Q: The target is the bacterial UPF0234 protein STAUR_2280.

Target sequence: MPSFDVVSKIDLAELDNAVNQTKKELSTRYDFQGTQADVVIAPDQTVLTVKAHSEERVQAAKEVLLAKLAKRNISLRALEFLDIEKTGLHNVKQNIKLQQGIPVEKAKELTKLLKESKLKVQGSIQADQLRVTGKNKDDLQAAIALFRKEQDRLKLDMQFTNFRD

Starting binder: HSHEEKMSKLQQYLRDLIQEFFELLEVLIRIGRRIRDGENDGGSDSFERLLFIIILRALIQTLRQIVEVRKKMEEEEEEASQ

Here is the predicted structure of the unmutated complex.
């Protein structure tokens, strides 16, 4: 039977490039001099940290980061912005969690959407992805269109891969 | 000379800022097209509108840096002519 997989992957090479370009701009712009503005990525690549000597400079550095991510087509849907932390008079940071894979809660919402749509397709949750199986390609394409329509509401950046049959 | 090195670095920084300005403008245009096309598709564009504002602010900030760098270049020329 025809099938495809729904995945949610961040291109980690492009993410690293965006972080590096952000660091370069923060180090060269005159308005960041003396602010200790920086963006770092955790070794496991699950969290970005934006830091500077003030909340205003953290927000400014974050805008630089988001522009570099946008240039590289990394979706804001994959980012979760945590609360700003003031760890000292001149130490401010904001952690940004990166969503890799489809959380089980959102995968269940996708299967619910398929059931409610009356499309003749079956969704199967497989770890951090969803397999959609159907009788014909038209039904699979209708499922893809439905999922694309719901991406913003679900805050889920989806890719459709591994087409079979 | 120290002046020549400072001026050369400022000139390169100015070229980099101008390149960044046009790259941000391309991104802004791309986002604008997605907002227009998203309205026709009936999809949500709340993320695209937020991103549009963020890129627009980045463009304005880049323009401010261009002005500041040109001011620093003028100051460096005045000091060199003393």
């Amino acid at each position: 039977m025809p099938s495809f997989d729904v995945v949610s992957k961040i291109d980690l090479a492009e993410l690293d490039n965006a972080v590096n370009q952000t660091k370069k701009e923060l180090s060269t712009r005159y308005d960041f001099q003396g602010t200790q503005a920086d963006v770092v990525i955790a070794p496991d690549q699950t969290v970005l940290t934006v830091k500077a000597h003030s909340e205003e400079r953290v927000q400014a550095a974050k805008e630089v980061l988001l522009a570099k991510l946008a240039k590289r087509n990394i979706s804001l849907r994959a980012l979760e912005f945590l609360d700003i932390e003031k760890t000292g008079l001149h130490n401010v940071k904001q952690n940004i969690k990166l969503q890799q894979g489809i959380p089980v809660e959102k995968a269940k919402e996708l299967t619910k959407l398929l059931k409610e749509s009356k499309l003749k397709v079956q969704g199967s949750i497989q770890a951090d992805q969803l397999r959609v199986t159907g009788k014909n390609k038209d039904d699979l394409q209708a499922a893809i269109a439905l999922f694309r329509k719901e991406q913003d509401r679900l805050k889920l950046d989806m890719q459709f891969t591994n087409f079979r049959d | 000379h120290s002046h020549e090195e400072k001026m050369s670095k400022l000139q390169q920084y100015l070229r980099d800022l101008i390149q960044e300005f046009f790259e941000l403008l391309e991104v802004l245009i791309r986002i604008g097209r997605r907002i227009r096309d998203g309205e026709n598709d009936g999809g949500s564009d709340s993320f695209e509108r937020l991103l549009f504002i963020i890129i627009l602010r980045a463009l304005i900030q880049t323009l401010r840096q261009i002005v500041e760098v040109r001011k620093k270049m003028e100051e460096e020329e005045e000091e060199a002519s003393q």

A: Every structure and binding outcome here is computed rather than measured.

Q: What do Val27→Leu and Ser44→Arg do to the interaction with the target?

A: Nothing notable; it is predicted to hold. In the binder's first helix, Leu27 rests against target Lys71 as valine does, and also reaches Ala70. In the loop, Arg44 keeps serine's contact with target Asp152. The starting design remains the running best.

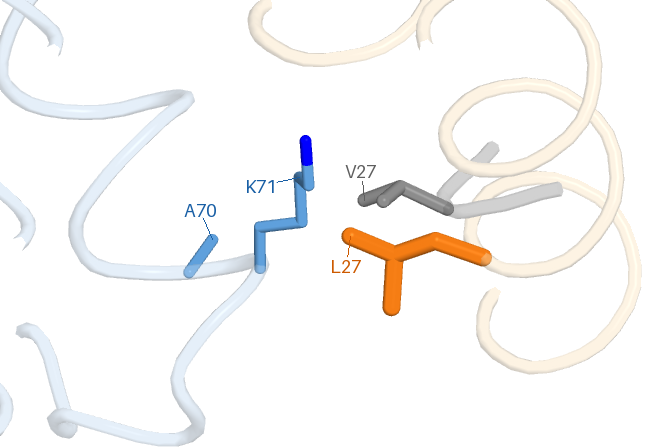
Val27→Leu beside target Ala70 and Lys71, with the old side chain gray, the new orange and target residues blue. Here and below, any dashes link polar atoms that lie close in one sampled model; the discussion ignores those that don't recur across predictions.

Q: Does Ser44→Gly make the binder stickier?

A: No, about equally sticky in the prediction. Glycine only grazes target Asp152, so serine's side chain seems dispensable.

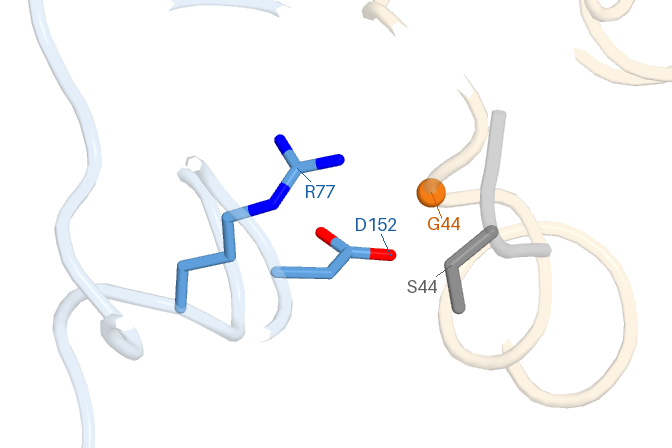
Ser44→Gly with target Arg77 and Asp152.

Q: Were the binder to carry Ser44→Gly and Asp45→Pro, how would it fare?

A: It is predicted to match the running best. Gly44 loses touch with target Asp152, and neither aspartate nor proline at loop position 45 steadily meets the target.

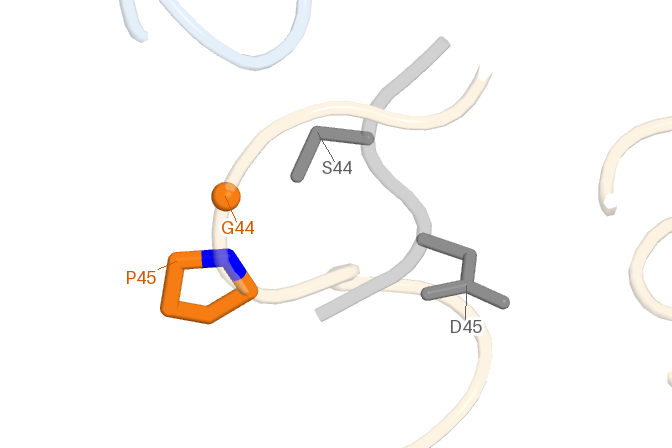
Ser44→Gly and Asp45→Pro, with the old binder laid onto the new pose and no target residue close enough to draw.

Q: What do Leu24→Met and Arg30→Phe do to the interaction?

A: They loosen it in the prediction. In the first helix, Leu24 has no lasting target contact, and Arg30 only brushes target Ala70 and Asn73. The variant cannot be placed reliably on the target, so contacts offer no explanation.

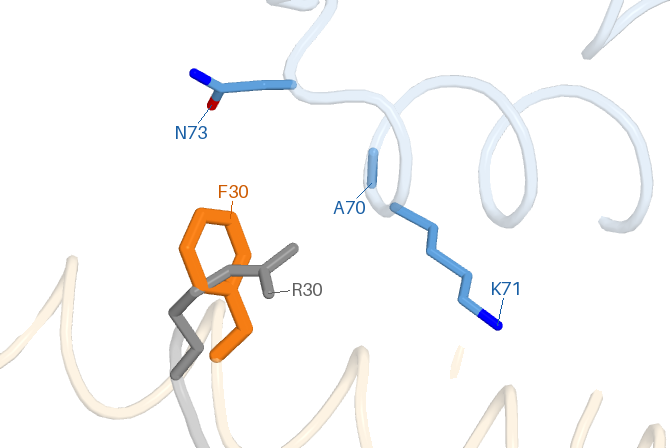
Arg30→Phe with target Ala70, Lys71 and Asn73.

Q: Do Tyr13→His and Ser46→Ile make the binder stickier?

A: Yes, it is predicted to be stickier, and becomes the running best. His13, in the first helix, gives up tyrosine's faint contact with target Thr28. Ile46, in the second, gains an equally faint one with target Asp152. Such small shifts do not explain the gain.

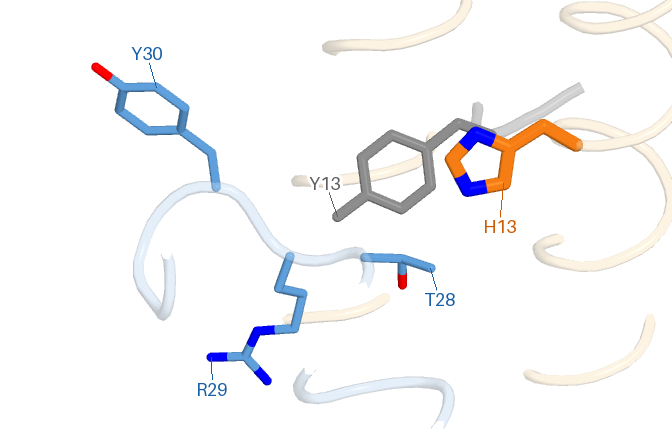
Tyr13→His with target Thr28, Arg29 and Tyr30.

Q: How would the binder fare with Leu51→Glu?

A: Far better, by prediction, so this replacement is carried forward. Glu51, in the second helix, keeps leucine's packing against target Ala70 and Leu76 and adds a hydrogen bond to the Leu76 backbone. Binder Glu48 also gains a salt bridge to target Arg77. Glutamate plausibly suits this spot because its carbon stem packs while its tip accepts a hydrogen bond.

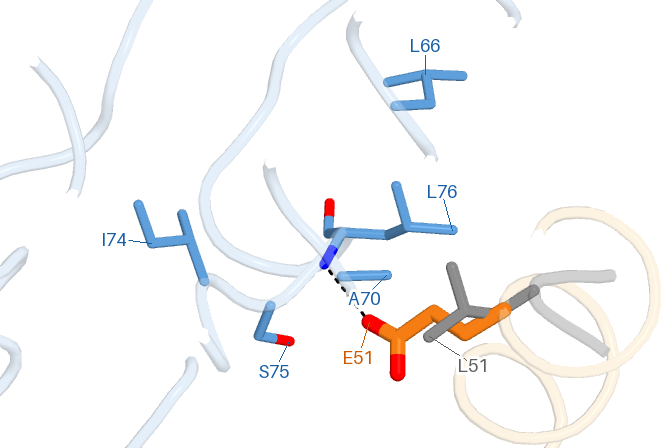
Leu51→Glu with target Leu66, Ala70, Ile74, Ser75 and Leu76.

Q: What do Glu51→His and Ile54→His do to the interaction?

A: They are predicted to loosen it. His51 still bonds to the target's Leu76 backbone. One turn along, His54 trades isoleucine's packing on target Ala67 for a hydrogen bond to Glu63, and binder Glu48 loses its salt bridge. The backbone bond alone seems insufficient, though either histidine could be responsible.

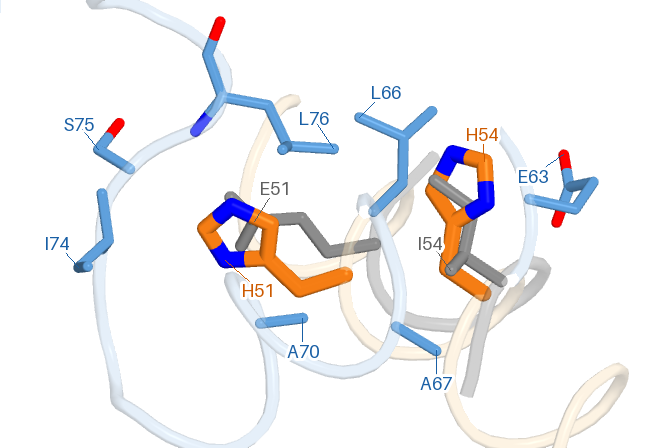
Glu51→His and Ile54→His with target residues including Glu63, Ala67 and Leu76.

Q: Does Leu25→Glu make the binder stickier?

A: No, the computed binding is about the same. Neither side chain at this first-helix position steadily touches the target, and the running best stands.

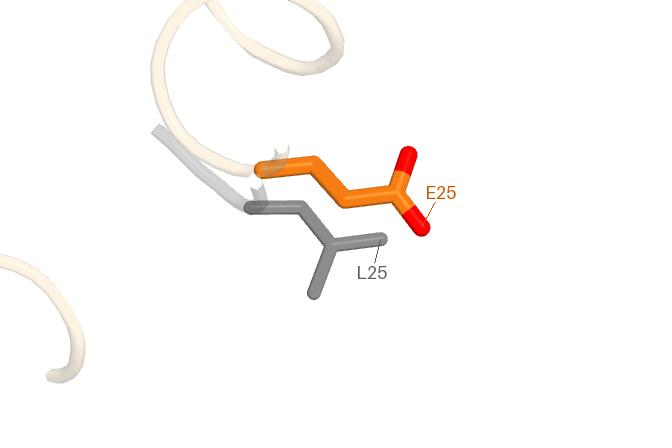
Leu25→Glu, with no target residue near enough to draw.

Q: How would the binder fare with Val27→Ala, Arg34→Lys and Glu68→Ile?

A: It is expected to do better, and all three join the running best. Ala27 still lies against target Lys71, and Lys34 keeps arginine's hydrogen bond to target Asn73. In the second helix, Ile68 packs against target Tyr30, where glutamate has no stable contact. Binder Asp16 also gains a salt bridge to target Lys24. The new hydrophobic contact may help, but no variant isolates it.

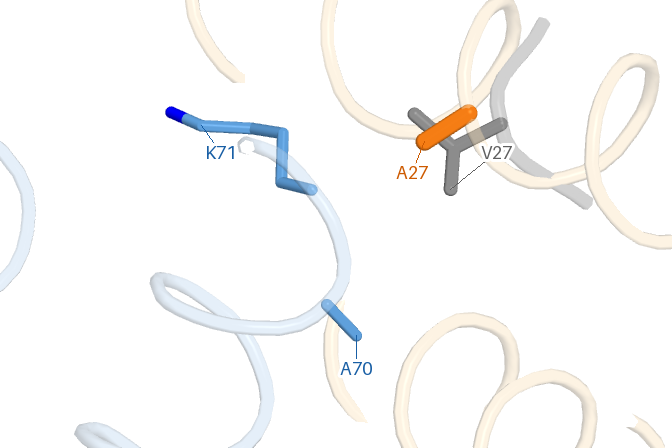
Val27→Ala with target Ala70 and Lys71.

Q: What do Ala27→Tyr and Ser44→Arg do to the interaction?

A: They loosen it greatly in the prediction. Tyr27 bonds to the target's Ala70 backbone, while binder Arg30 loses its bonds to the backbone of target Ala70 and Lys71. Arg44 gives up the hydrogen bond that Ser44 now makes to target Asp152, and Asp16's salt bridge disappears. Arg44 is tolerated in an earlier variant, so crowding by the ring is a plausible, unproven cause.

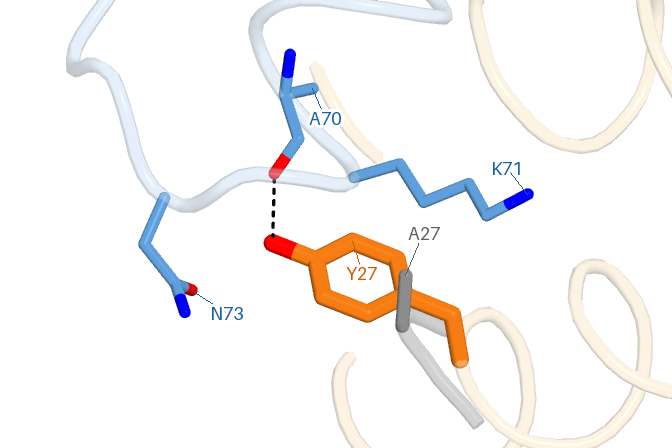
Ala27→Tyr with target Ala70, Lys71 and Asn73.

Q: Does Phe47→Tyr make the binder stickier?

A: No, it is modelled as equally sticky. Both rings, early in the second helix, lie against target Leu76, Arg77, Asp152 and Lys155. The hydroxyl seems to add little, and Phe47 stays.

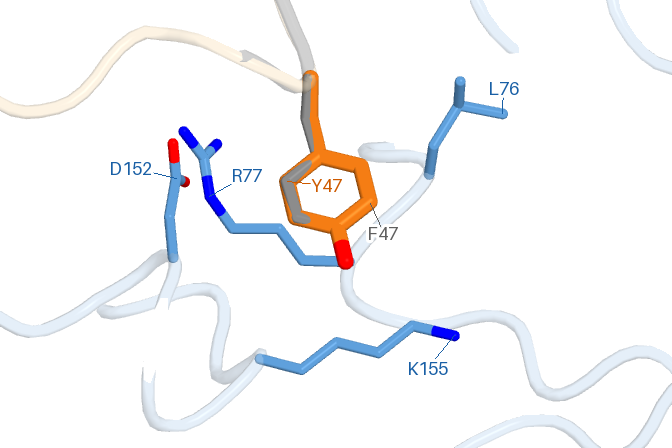
Phe47→Tyr with target Leu76, Arg77, Asp152 and Lys155.

Q: How would the current binder fare with Ser44→Gly?

A: It is predicted to be on par with the running best. Serine's hydrogen bond to target Asp152 gives way to one from glycine's backbone to target Gln151, which may compensate.

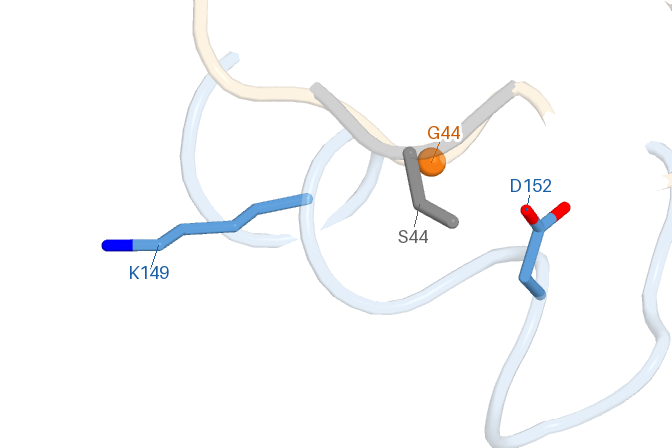
Ser44→Gly with target Lys149 and Asp152.

Q: What do Ser44→Gly and Leu50→Met do to the interaction?

A: It holds, in the prediction. Gly44 again bonds to target Gln151. Met50, in the second helix, settles against target Leu76, which leucine only skims, without evident benefit. Neither replacement is kept.

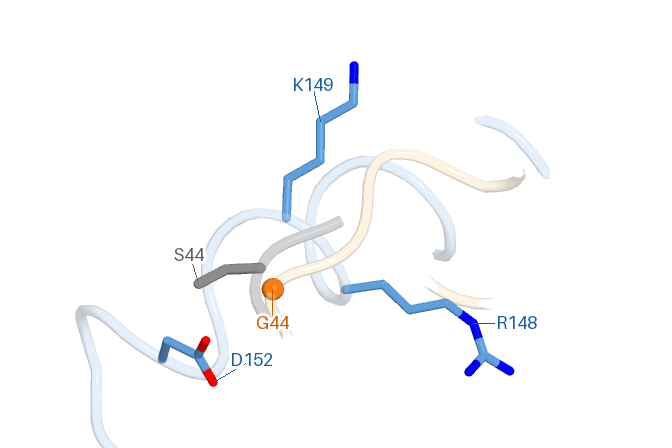
Ser44→Gly with target Arg148, Lys149 and Asp152.

Q: Do Leu24→Phe, Glu48→Ala and Arg57→Tyr make the binder stickier?

A: No, it is predicted to be less sticky. Phe24 adds target Ala67 to the contact Leu24 now has with Lys71. In the second helix, Ala48 loses the salt bridge to target Arg77, and Tyr57 the one to target Glu63. Losing those charge pairs may outweigh the extra packing, though the three effects cannot be separated.

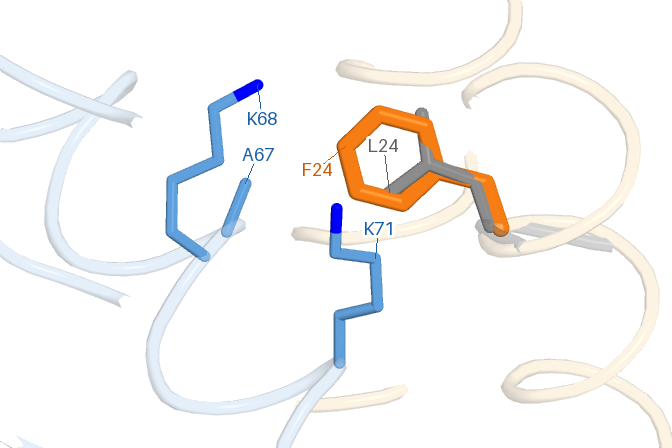
Leu24→Phe with target Ala67, Lys68 and Lys71.

Q: How would the binder fare with Phe47→Leu and Gln65→Trp?

A: Worse than the running best, by prediction. Leu47 keeps target Leu76 and Arg77 but misses Asp152 and Lys155, and the backbones of binder Asp45 and Ile46 lose their bonds to Asp152. In the second helix, Trp65 covers target Arg29, Tyr30 and Asp31 but lacks glutamine's hydrogen bond to Glu25. Either loss could matter.

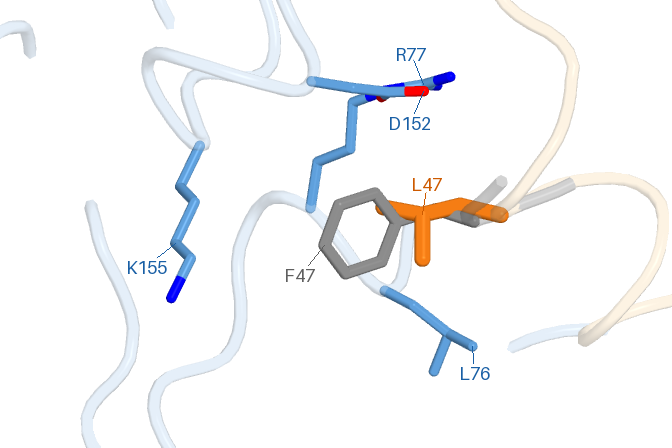
Phe47→Leu with target Leu76, Arg77, Asp152 and Lys155.

Q: Which design is best overall?

A: The one carrying Tyr13→His, Val27→Ala, Arg34→Lys, Ser46→Ile, Leu51→Glu and Glu68→Ile. It is predicted to bind far better than the start, with a confidently modelled interface.

Its sequence: HSHEEKMSKLQQHLRDLIQEFFELLEALIRIGRKIRDGENDGGSDIFERLEFIIILRALIQTLRQIVIVRKKMEEEEEEASQ

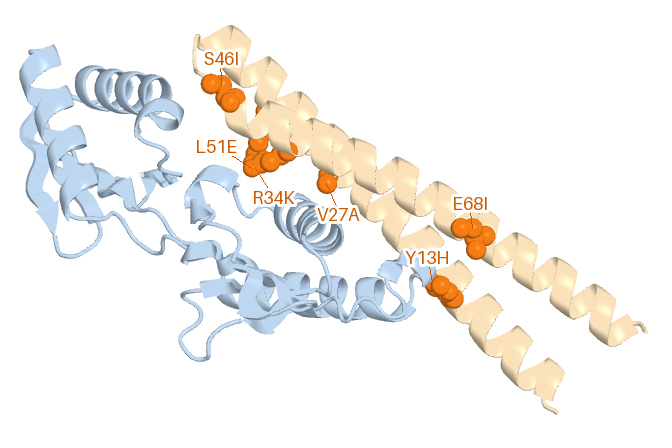
The final complex, with the target pale blue, the binder pale orange and side chains that differ from the start as orange spheres.

Q: What does this target want from a binder?

A: Most clearly, the predictions favor glutamate at binder position 51, packing against target Ala70 and Leu76 while bonding to the Leu76 backbone. They also favor an aromatic ring at 47, hydrophobic side chains at 54, 55 and 68, and a modest one at 27.

Around these, the best model pairs binder Asp16 with target Lys24, Glu20 and Glu23 with Lys71, Glu48 with Arg77, and Arg57 with Glu63. Binder Arg30 and Lys34 hydrogen-bond to target Asn73, and Gln65 to target Glu25. Binder positions 25 and 44 appear forgiving.

The predictions argue against tyrosine at 27, histidines at 51 and 54 together, and trading the polar partners at 30, 48, 57 or 65 for hydrophobic side chains. Each of those warnings comes from a variant with several replacements, so the individual blame is uncertain.